The starting design is a 123-residue nanobody (VHH) that sits against the strands and helices of a bacterial DUF5872 domain-containing protein, holding on through CDR2 and CDR3. All structures and binding effects described here are computed predictions, not laboratory measurements.

Target sequence: MPSKKSFKRSKRSSKGKKSRGLKKTQGRLKLSKITRSPIKGKKLRAHFSDGTHTDFGAAGMSDYTKHKDSDRMKRYLSRHRKRENWKSPKTPGALSRWVLWNKPSLRDSIRDYKKRFNL

Starting binder: ELQLVESGGGLVQAGGSLTVSCAASGFTFNIYDMGWSRQAPGKERELVAAIFSGGSTEYADTVKGRFTISRDNAKNTLYLQMNSLKPEDTAMYYCAAGAENYDEDGNPIFDYWGQGTQVTVSG

Structure prediction before any mutation:
């Protein structure tokens, strides 16, 4: 893969001006990609089709996709359930819950997150 | 500067086994997702196997059960053990690395690539 800048090049012209991400259009929110977060203290950044992003996960801390320890996951869920909105897909809490503290595979967690929120 | 150098390719009989290796330098190896892709003449490059920094592995359906990806963080080395080789496995095999960059389906997007090592399966 010599160039990363060429992704989805042919689709730009078909989007039209209505795809600017305005809430007035019927466009469905989609997850575009997940990258390392540029924000100090944050692990990852989720990018969405409306041009927004959310930084999530504590940098330097482990997560279920790395340690795969179900007891640590239970404790994480117990600590965070009362403080976070896990039903709103763009919140840092929901992203951590469903991408980092969901399945032992990061890839499977991302795919489950997308399916759960129809992204 | 991250560098990836593959080795271990060669000629092998159908049904045989071969291990290819990838020596990595210039980075903190254990934080990268790593993978092997292959390209046969006249065909597109295809992902063969990936190992995420957290240890999870993924395989192309065409190699599942025959190939095993592994990494040795102490030696900064990625391996691909290939068993039950078929002529269809003949390709240039490329080592790749990515720093926590994933497409919309959760597949790694690799930023760094080696020069490749040729595997030829006769028979």

Numbering runs sequentially along each chain, without an antibody scheme, and residues are the binder's unless marked as the target's. In CDR2, Phe52 rests against target Leu106 and Arg107, and Glu58 forms a salt bridge with that arginine. In CDR3, Glu100 and Tyr102 pair backbone to backbone with target Arg36 and Ile34, respectively, while Asp105 forms a salt bridge with target Lys114. Each candidate is built on the best design so far, called the reference.

Candidate 1 carries p.Ser56Asn and p.Ala99Asp, and its predicted affinity falls below the reference's. Asn56 keeps the serine's contacts and adds a hydrogen bond to target Lys68, while Asp99 forms a salt bridge with target Arg36, which alanine only grazes. These apparent gains do not explain the decline.

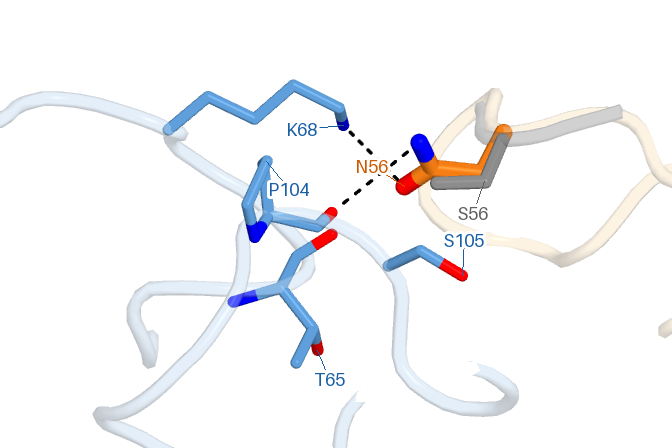
The p.Ser56Asn replacement, with the old side chain in gray, the new one in orange, and target Lys68, Pro104 and Ser105 in blue. Each close-up shows one of several predicted models, with close polar atoms joined by dashes; some don't hold up in repeat predictions, and the text doesn't count them.

Binding by candidate 2, with p.Phe52Tyr and p.Glu104Ala, is predicted to far surpass that of the reference. Tyr52 lies against target Leu106 and Arg107 as phenylalanine does. Ala104 retains the backbone hydrogen bond to target Lys114 and settles against target Ser32, pairing with its backbone. The small side chain may let CDR3 extend its pairing along the strand, though neither replacement is tested alone. Both carry forward.

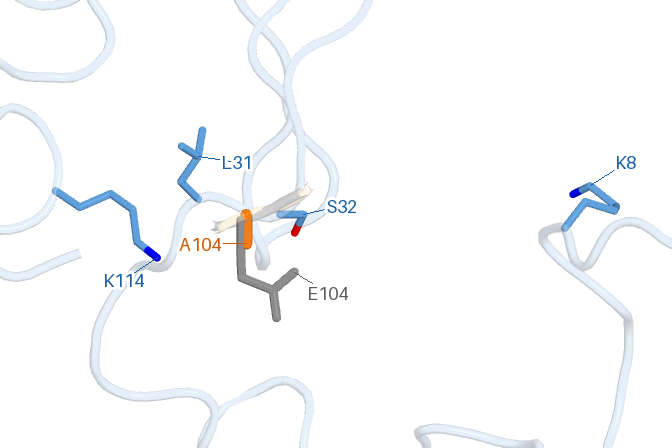
The p.Glu104Ala replacement beside target Leu31, Ser32 and Lys114.

Candidate 3 combines p.Glu58Arg and p.Tyr102Asn. This binder is expected to bind far more weakly than the reference. Arg58 turns a salt bridge with target Arg107 into a meeting of like charges. Asn102 keeps its backbone pairing but trades packing against target Ile34 and Leu106 for target Ile110, and Tyr52 also loses that leucine. Repulsion and poorer hydrophobic cover could both contribute.

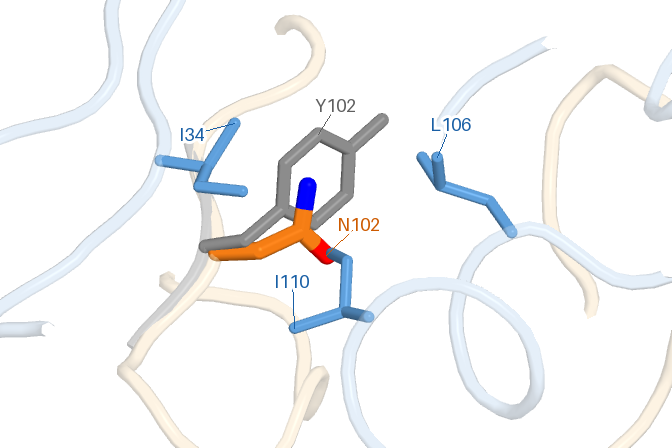
The p.Tyr102Asn replacement among target Ile34, Leu106 and Ile110.

With p.Ser56Gly and p.Asn101Asp, candidate 4 has a predicted affinity far below the reference's. In the reference, Ser56 leans on target Ser105, and Asn101 only brushes target Ile34 and Thr35. The variant cannot be placed reliably on the target, so there are no new contacts to explain the loss.

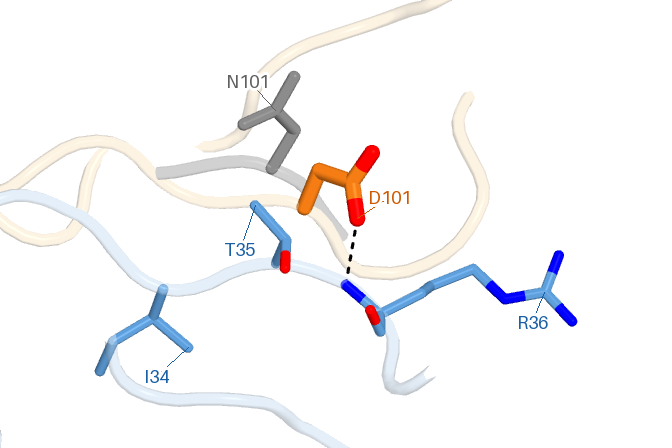
The p.Asn101Asp replacement with target Ile34, Thr35 and Arg36.

Modelled binding by candidate 5, with p.Glu58Asn and p.Ala99Arg, surpasses that of the reference. Asn58 stays against target Arg107, giving up the salt bridge but also removing a negative charge near target Asp108. Arg99 lies along target Arg36 despite their like charges and hydrogen-bonds to it through its own backbone, while Glu100 regains packing there. Closer fit and relief of acidic repulsion may outweigh the costs. Both replacements enter the reference.

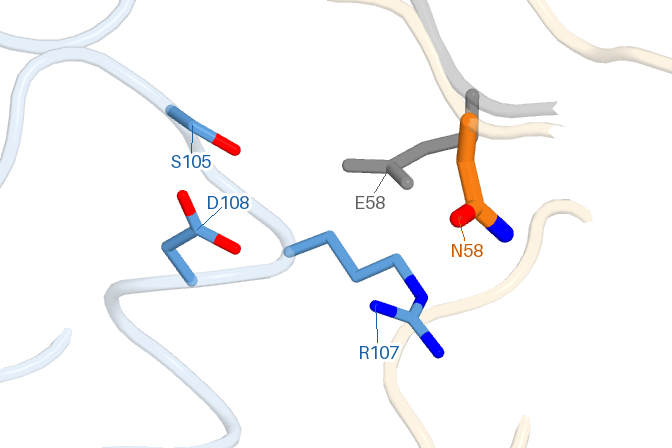
The p.Glu58Asn replacement near target Ser105, Arg107 and Asp108.

Candidate 6 introduces p.Ser53Gly and p.Ser56Pro, and is predicted to bind more weakly than the reference. Glycine removes the hydrogen bond from Ser53 to target Lys66. Pro56 touches target Lys68 as well as Ser105, but Arg99 loses its hold on target Arg36. Both replacements alter backbone freedom, so CDR2 may also be less well shaped.

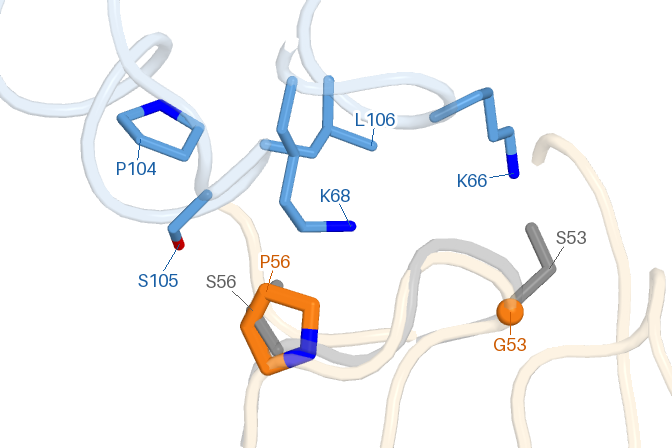
The p.Ser56Pro and p.Ser53Gly replacements with target Lys66, Lys68 and Ser105.

For candidate 7, with p.Tyr102Phe and p.Gly106Ile, computed affinity is lower than the reference's. Ile106 packs against target Arg107, Ile110, Arg111 and Lys114, a surface glycine hardly reaches, while Phe102 shifts its packing from target Ile34 to Ile110. Tyr52, Gly54 and Ser56 lose existing contacts even as new polar ones appear, suggesting that the added bulk unsettles CDR2.

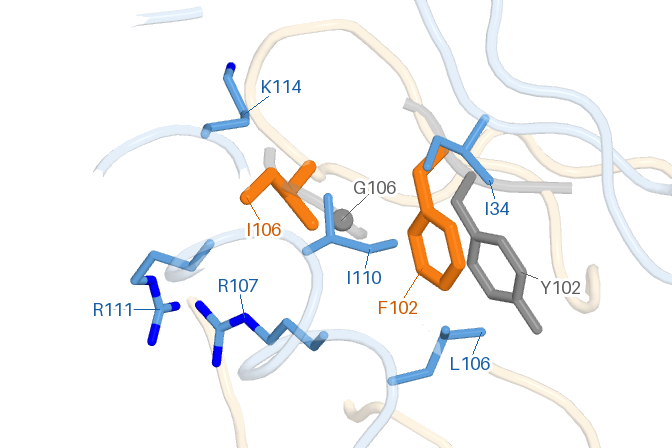
The p.Tyr102Phe and p.Gly106Ile replacements with target Ile34, Leu106, Arg107 and Ile110.

Predicted binding by candidate 8, with p.Asn30Ser and p.Asn101Ser, resembles that of the reference, which stays in place. Position 30 in CDR1 makes no lasting contact with either side chain, and position 101 still only skims target Ile34 and Thr35. Such light involvement probably leaves room for small, neutral exchanges.

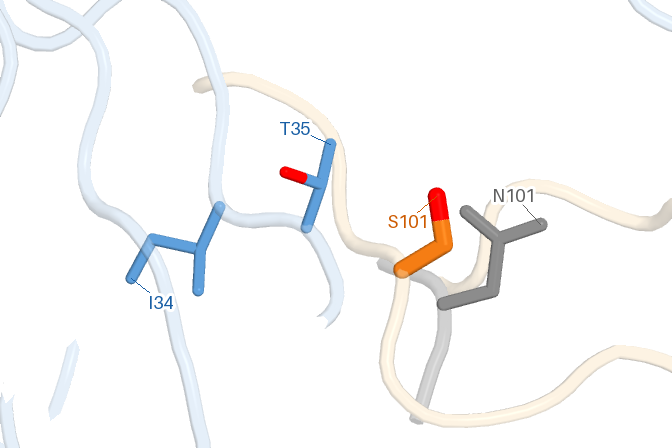
The p.Asn101Ser replacement beside target Ile34 and Thr35.

Candidate 9 pairs p.Ser53Tyr with p.Asn58Asp. It is expected to bind far more weakly than the reference. Tyr53 keeps the hydrogen bond to target Lys66 and adds packing, and Asp58 restores a salt bridge to target Arg107. However, the binder shifts, parting Tyr52 from that arginine and breaking the Arg99 backbone bond to target Arg36. The displacement may cost more than the local gains return.

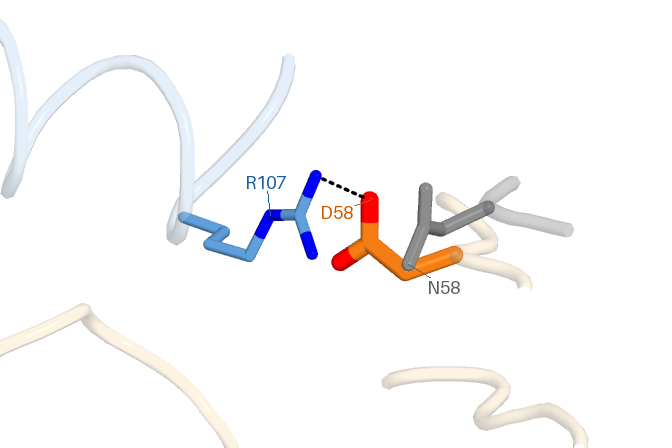
The p.Asn58Asp replacement next to target Arg107.

With p.Ser53His and p.Glu100Asp, candidate 10 roughly retains the reference's predicted affinity and is not adopted. His53 exchanges the hydrogen bond to target Lys66 for packing, perhaps an even trade. Asp100, though shorter, preserves the backbone pairing and salt bridge with target Arg36 and the contact with target Leu44.

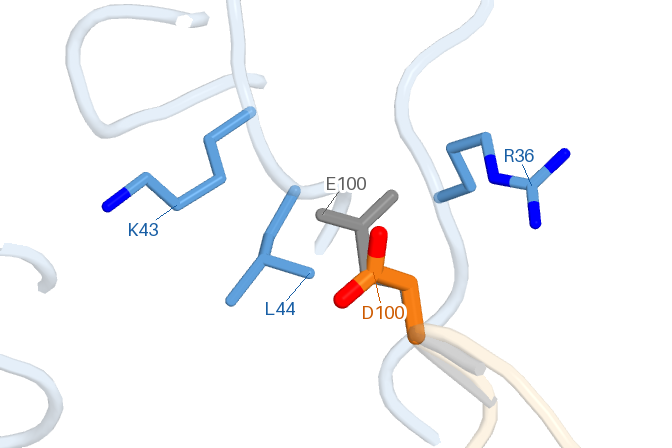
The p.Glu100Asp replacement with target Arg36, Lys43 and Leu44.

Modelled binding by candidate 11, with p.Glu100Asp and p.Asp105Asn, is close to that of the reference, which stands. Asp100 again reproduces the glutamate's contacts. Neutral Asn105 gives up the salt bridge to target Lys114, suggesting that this charge pair contributes little.

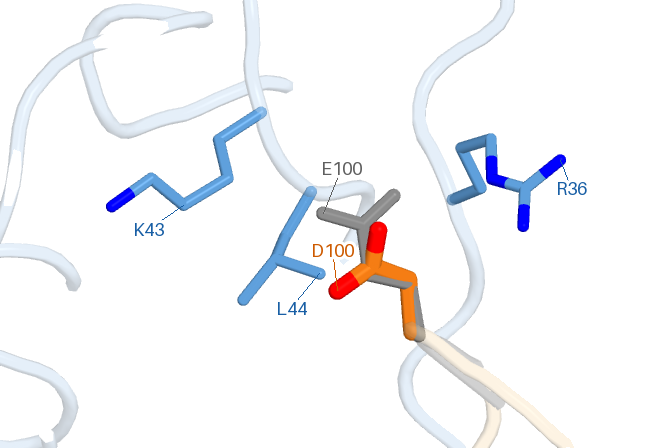
Target Arg36, Lys43 and Leu44 around the p.Glu100Asp replacement.

Candidate 12 carries p.Ser56Thr and p.Tyr102Val, and is predicted to bind more weakly than the reference. Thr56 meets target Ser105 as serine does. Val102 holds target Ile34 but no longer reaches target Leu106, which Tyr52 also loses, and Glu100 forfeits its bonds to target Arg36. Valine appears too short to span the hydrophobic patch.

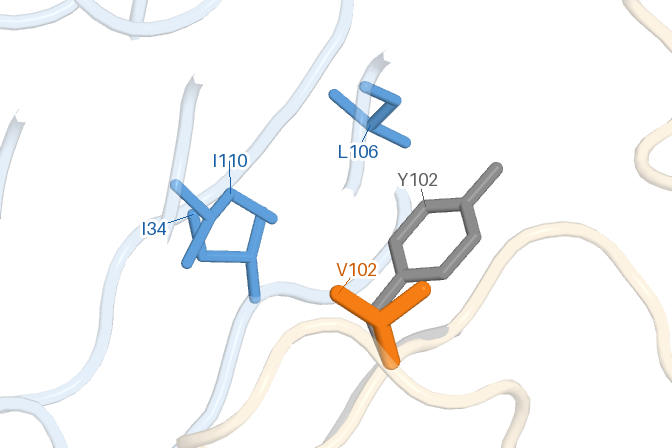
The p.Tyr102Val replacement among target Ile34, Leu106 and Ile110.

For candidate 13, with p.Ser56Thr and p.Asn107Trp, computed affinity is about level with the reference's, and neither replacement is kept. Thr56 still rests on target Ser105. Trp107 loses the asparagine's hydrogen bond to target Arg107, though a new one from the Asp105 backbone may compensate. The tolerance of threonine here points to valine as the likelier problem in candidate 12.

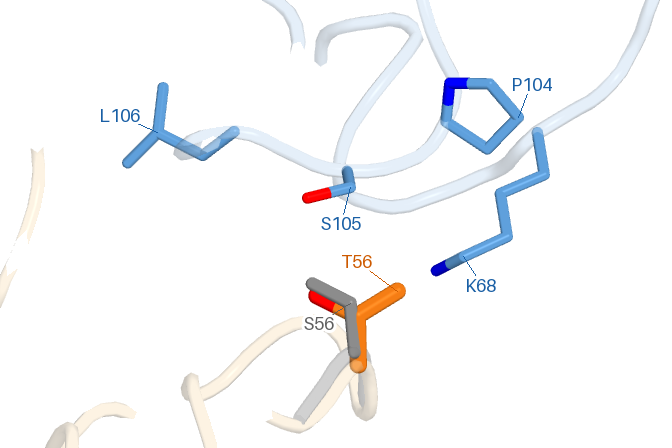
The p.Ser56Thr replacement near target Lys68, Pro104 and Ser105.

Binding by candidate 14, with p.Ser53Glu and p.Arg99Glu, is predicted to trail that of the reference. The glutamates form salt bridges with target Lys66 and Arg36, respectively, but position 99 loses its packing and backbone hydrogen bond. Charged groups must shed water to pair, so the bridges may not repay what they replace.

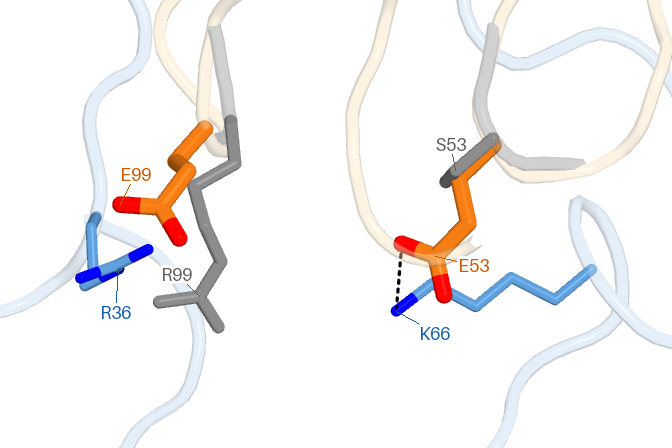
The p.Arg99Glu and p.Ser53Glu replacements with target Arg36 and Lys66.

Candidate 15 combines p.Asn58Val and p.Tyr102Glu. This binder is expected to bind far more weakly than the reference. No dependable bound arrangement emerges, so the fate of the Asn58 contact with target Arg107 is unknown. Putting a charge where tyrosine covers target Ile34 and Leu106 is a plausible cause, although valine may share the blame.

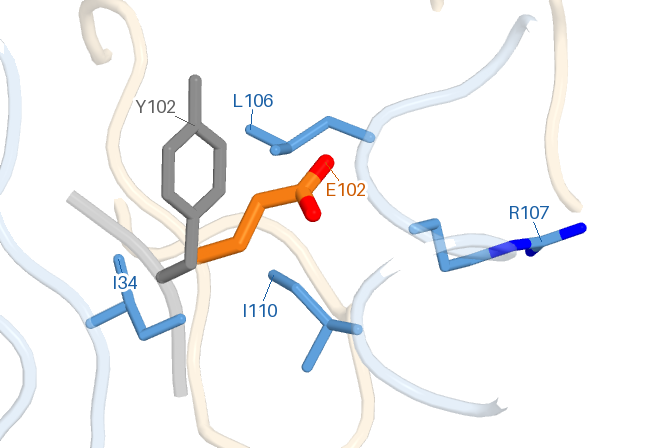
The p.Tyr102Glu replacement with target Ile34, Leu106, Arg107 and Ile110.

With p.Ser56Thr and p.Asn107Glu, candidate 16 keeps about the reference's predicted affinity and does not displace it. Thr56 again preserves the contact with target Ser105. Glu107 converts a hydrogen bond with target Arg107 into a salt bridge, with no evident benefit.

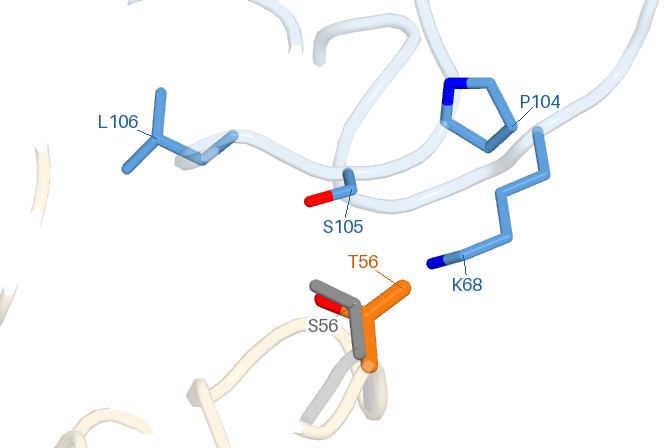
Target Lys68, Pro104, Ser105 and Leu106 around the p.Ser56Thr replacement.

The best design overall is candidate 5, carrying p.Phe52Tyr, p.Glu58Asn, p.Ala99Arg and p.Glu104Ala. Its interface is modelled with confidence, and it is predicted to bind far better than the start.

Final binder: ELQLVESGGGLVQAGGSLTVSCAASGFTFNIYDMGWSRQAPGKERELVAAIYSGGSTNYADTVKGRFTISRDNAKNTLYLQMNSLKPEDTAMYYCAAGRENYDADGNPIFDYWGQGTQVTVSG

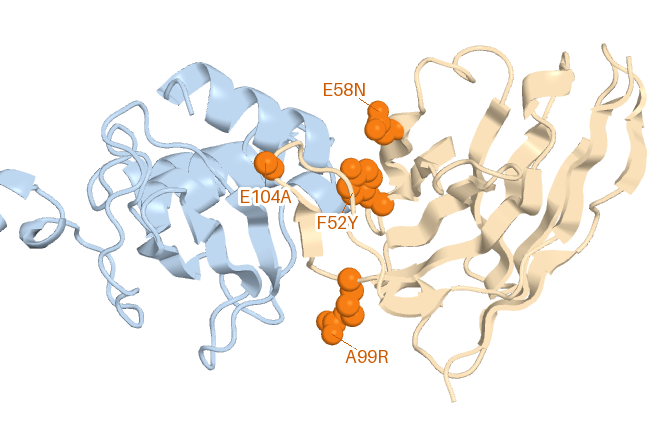
The whole final complex, with the target in pale blue, the binder in pale orange, and side chains that differ from the start as orange spheres.

The predictions favor a CDR3 whose backbone pairs with target Arg36, Ile34 and Ser32 through positions 100, 102 and 104, with either acid at 100, tyrosine at 102 and a small alanine at 104. They also favor an aromatic ring at 52 against target Leu106 and Arg107, neutral asparagine at 58, arginine at 99, serine or histidine at 53, and serine or threonine at 56. Positions 30, 105 and 107 appear more forgiving. Because replacements come in pairs, these individual preferences remain inferences. The predictions argue against shrinking or charging position 102, putting glycine or proline at 56, and adding bulk that disturbs the seating of Tyr52. Although the site is rich in lysine and arginine, no candidate that adds an acid improves predicted binding, so backbone pairing and hydrophobic cover look more valuable here than extra salt bridges.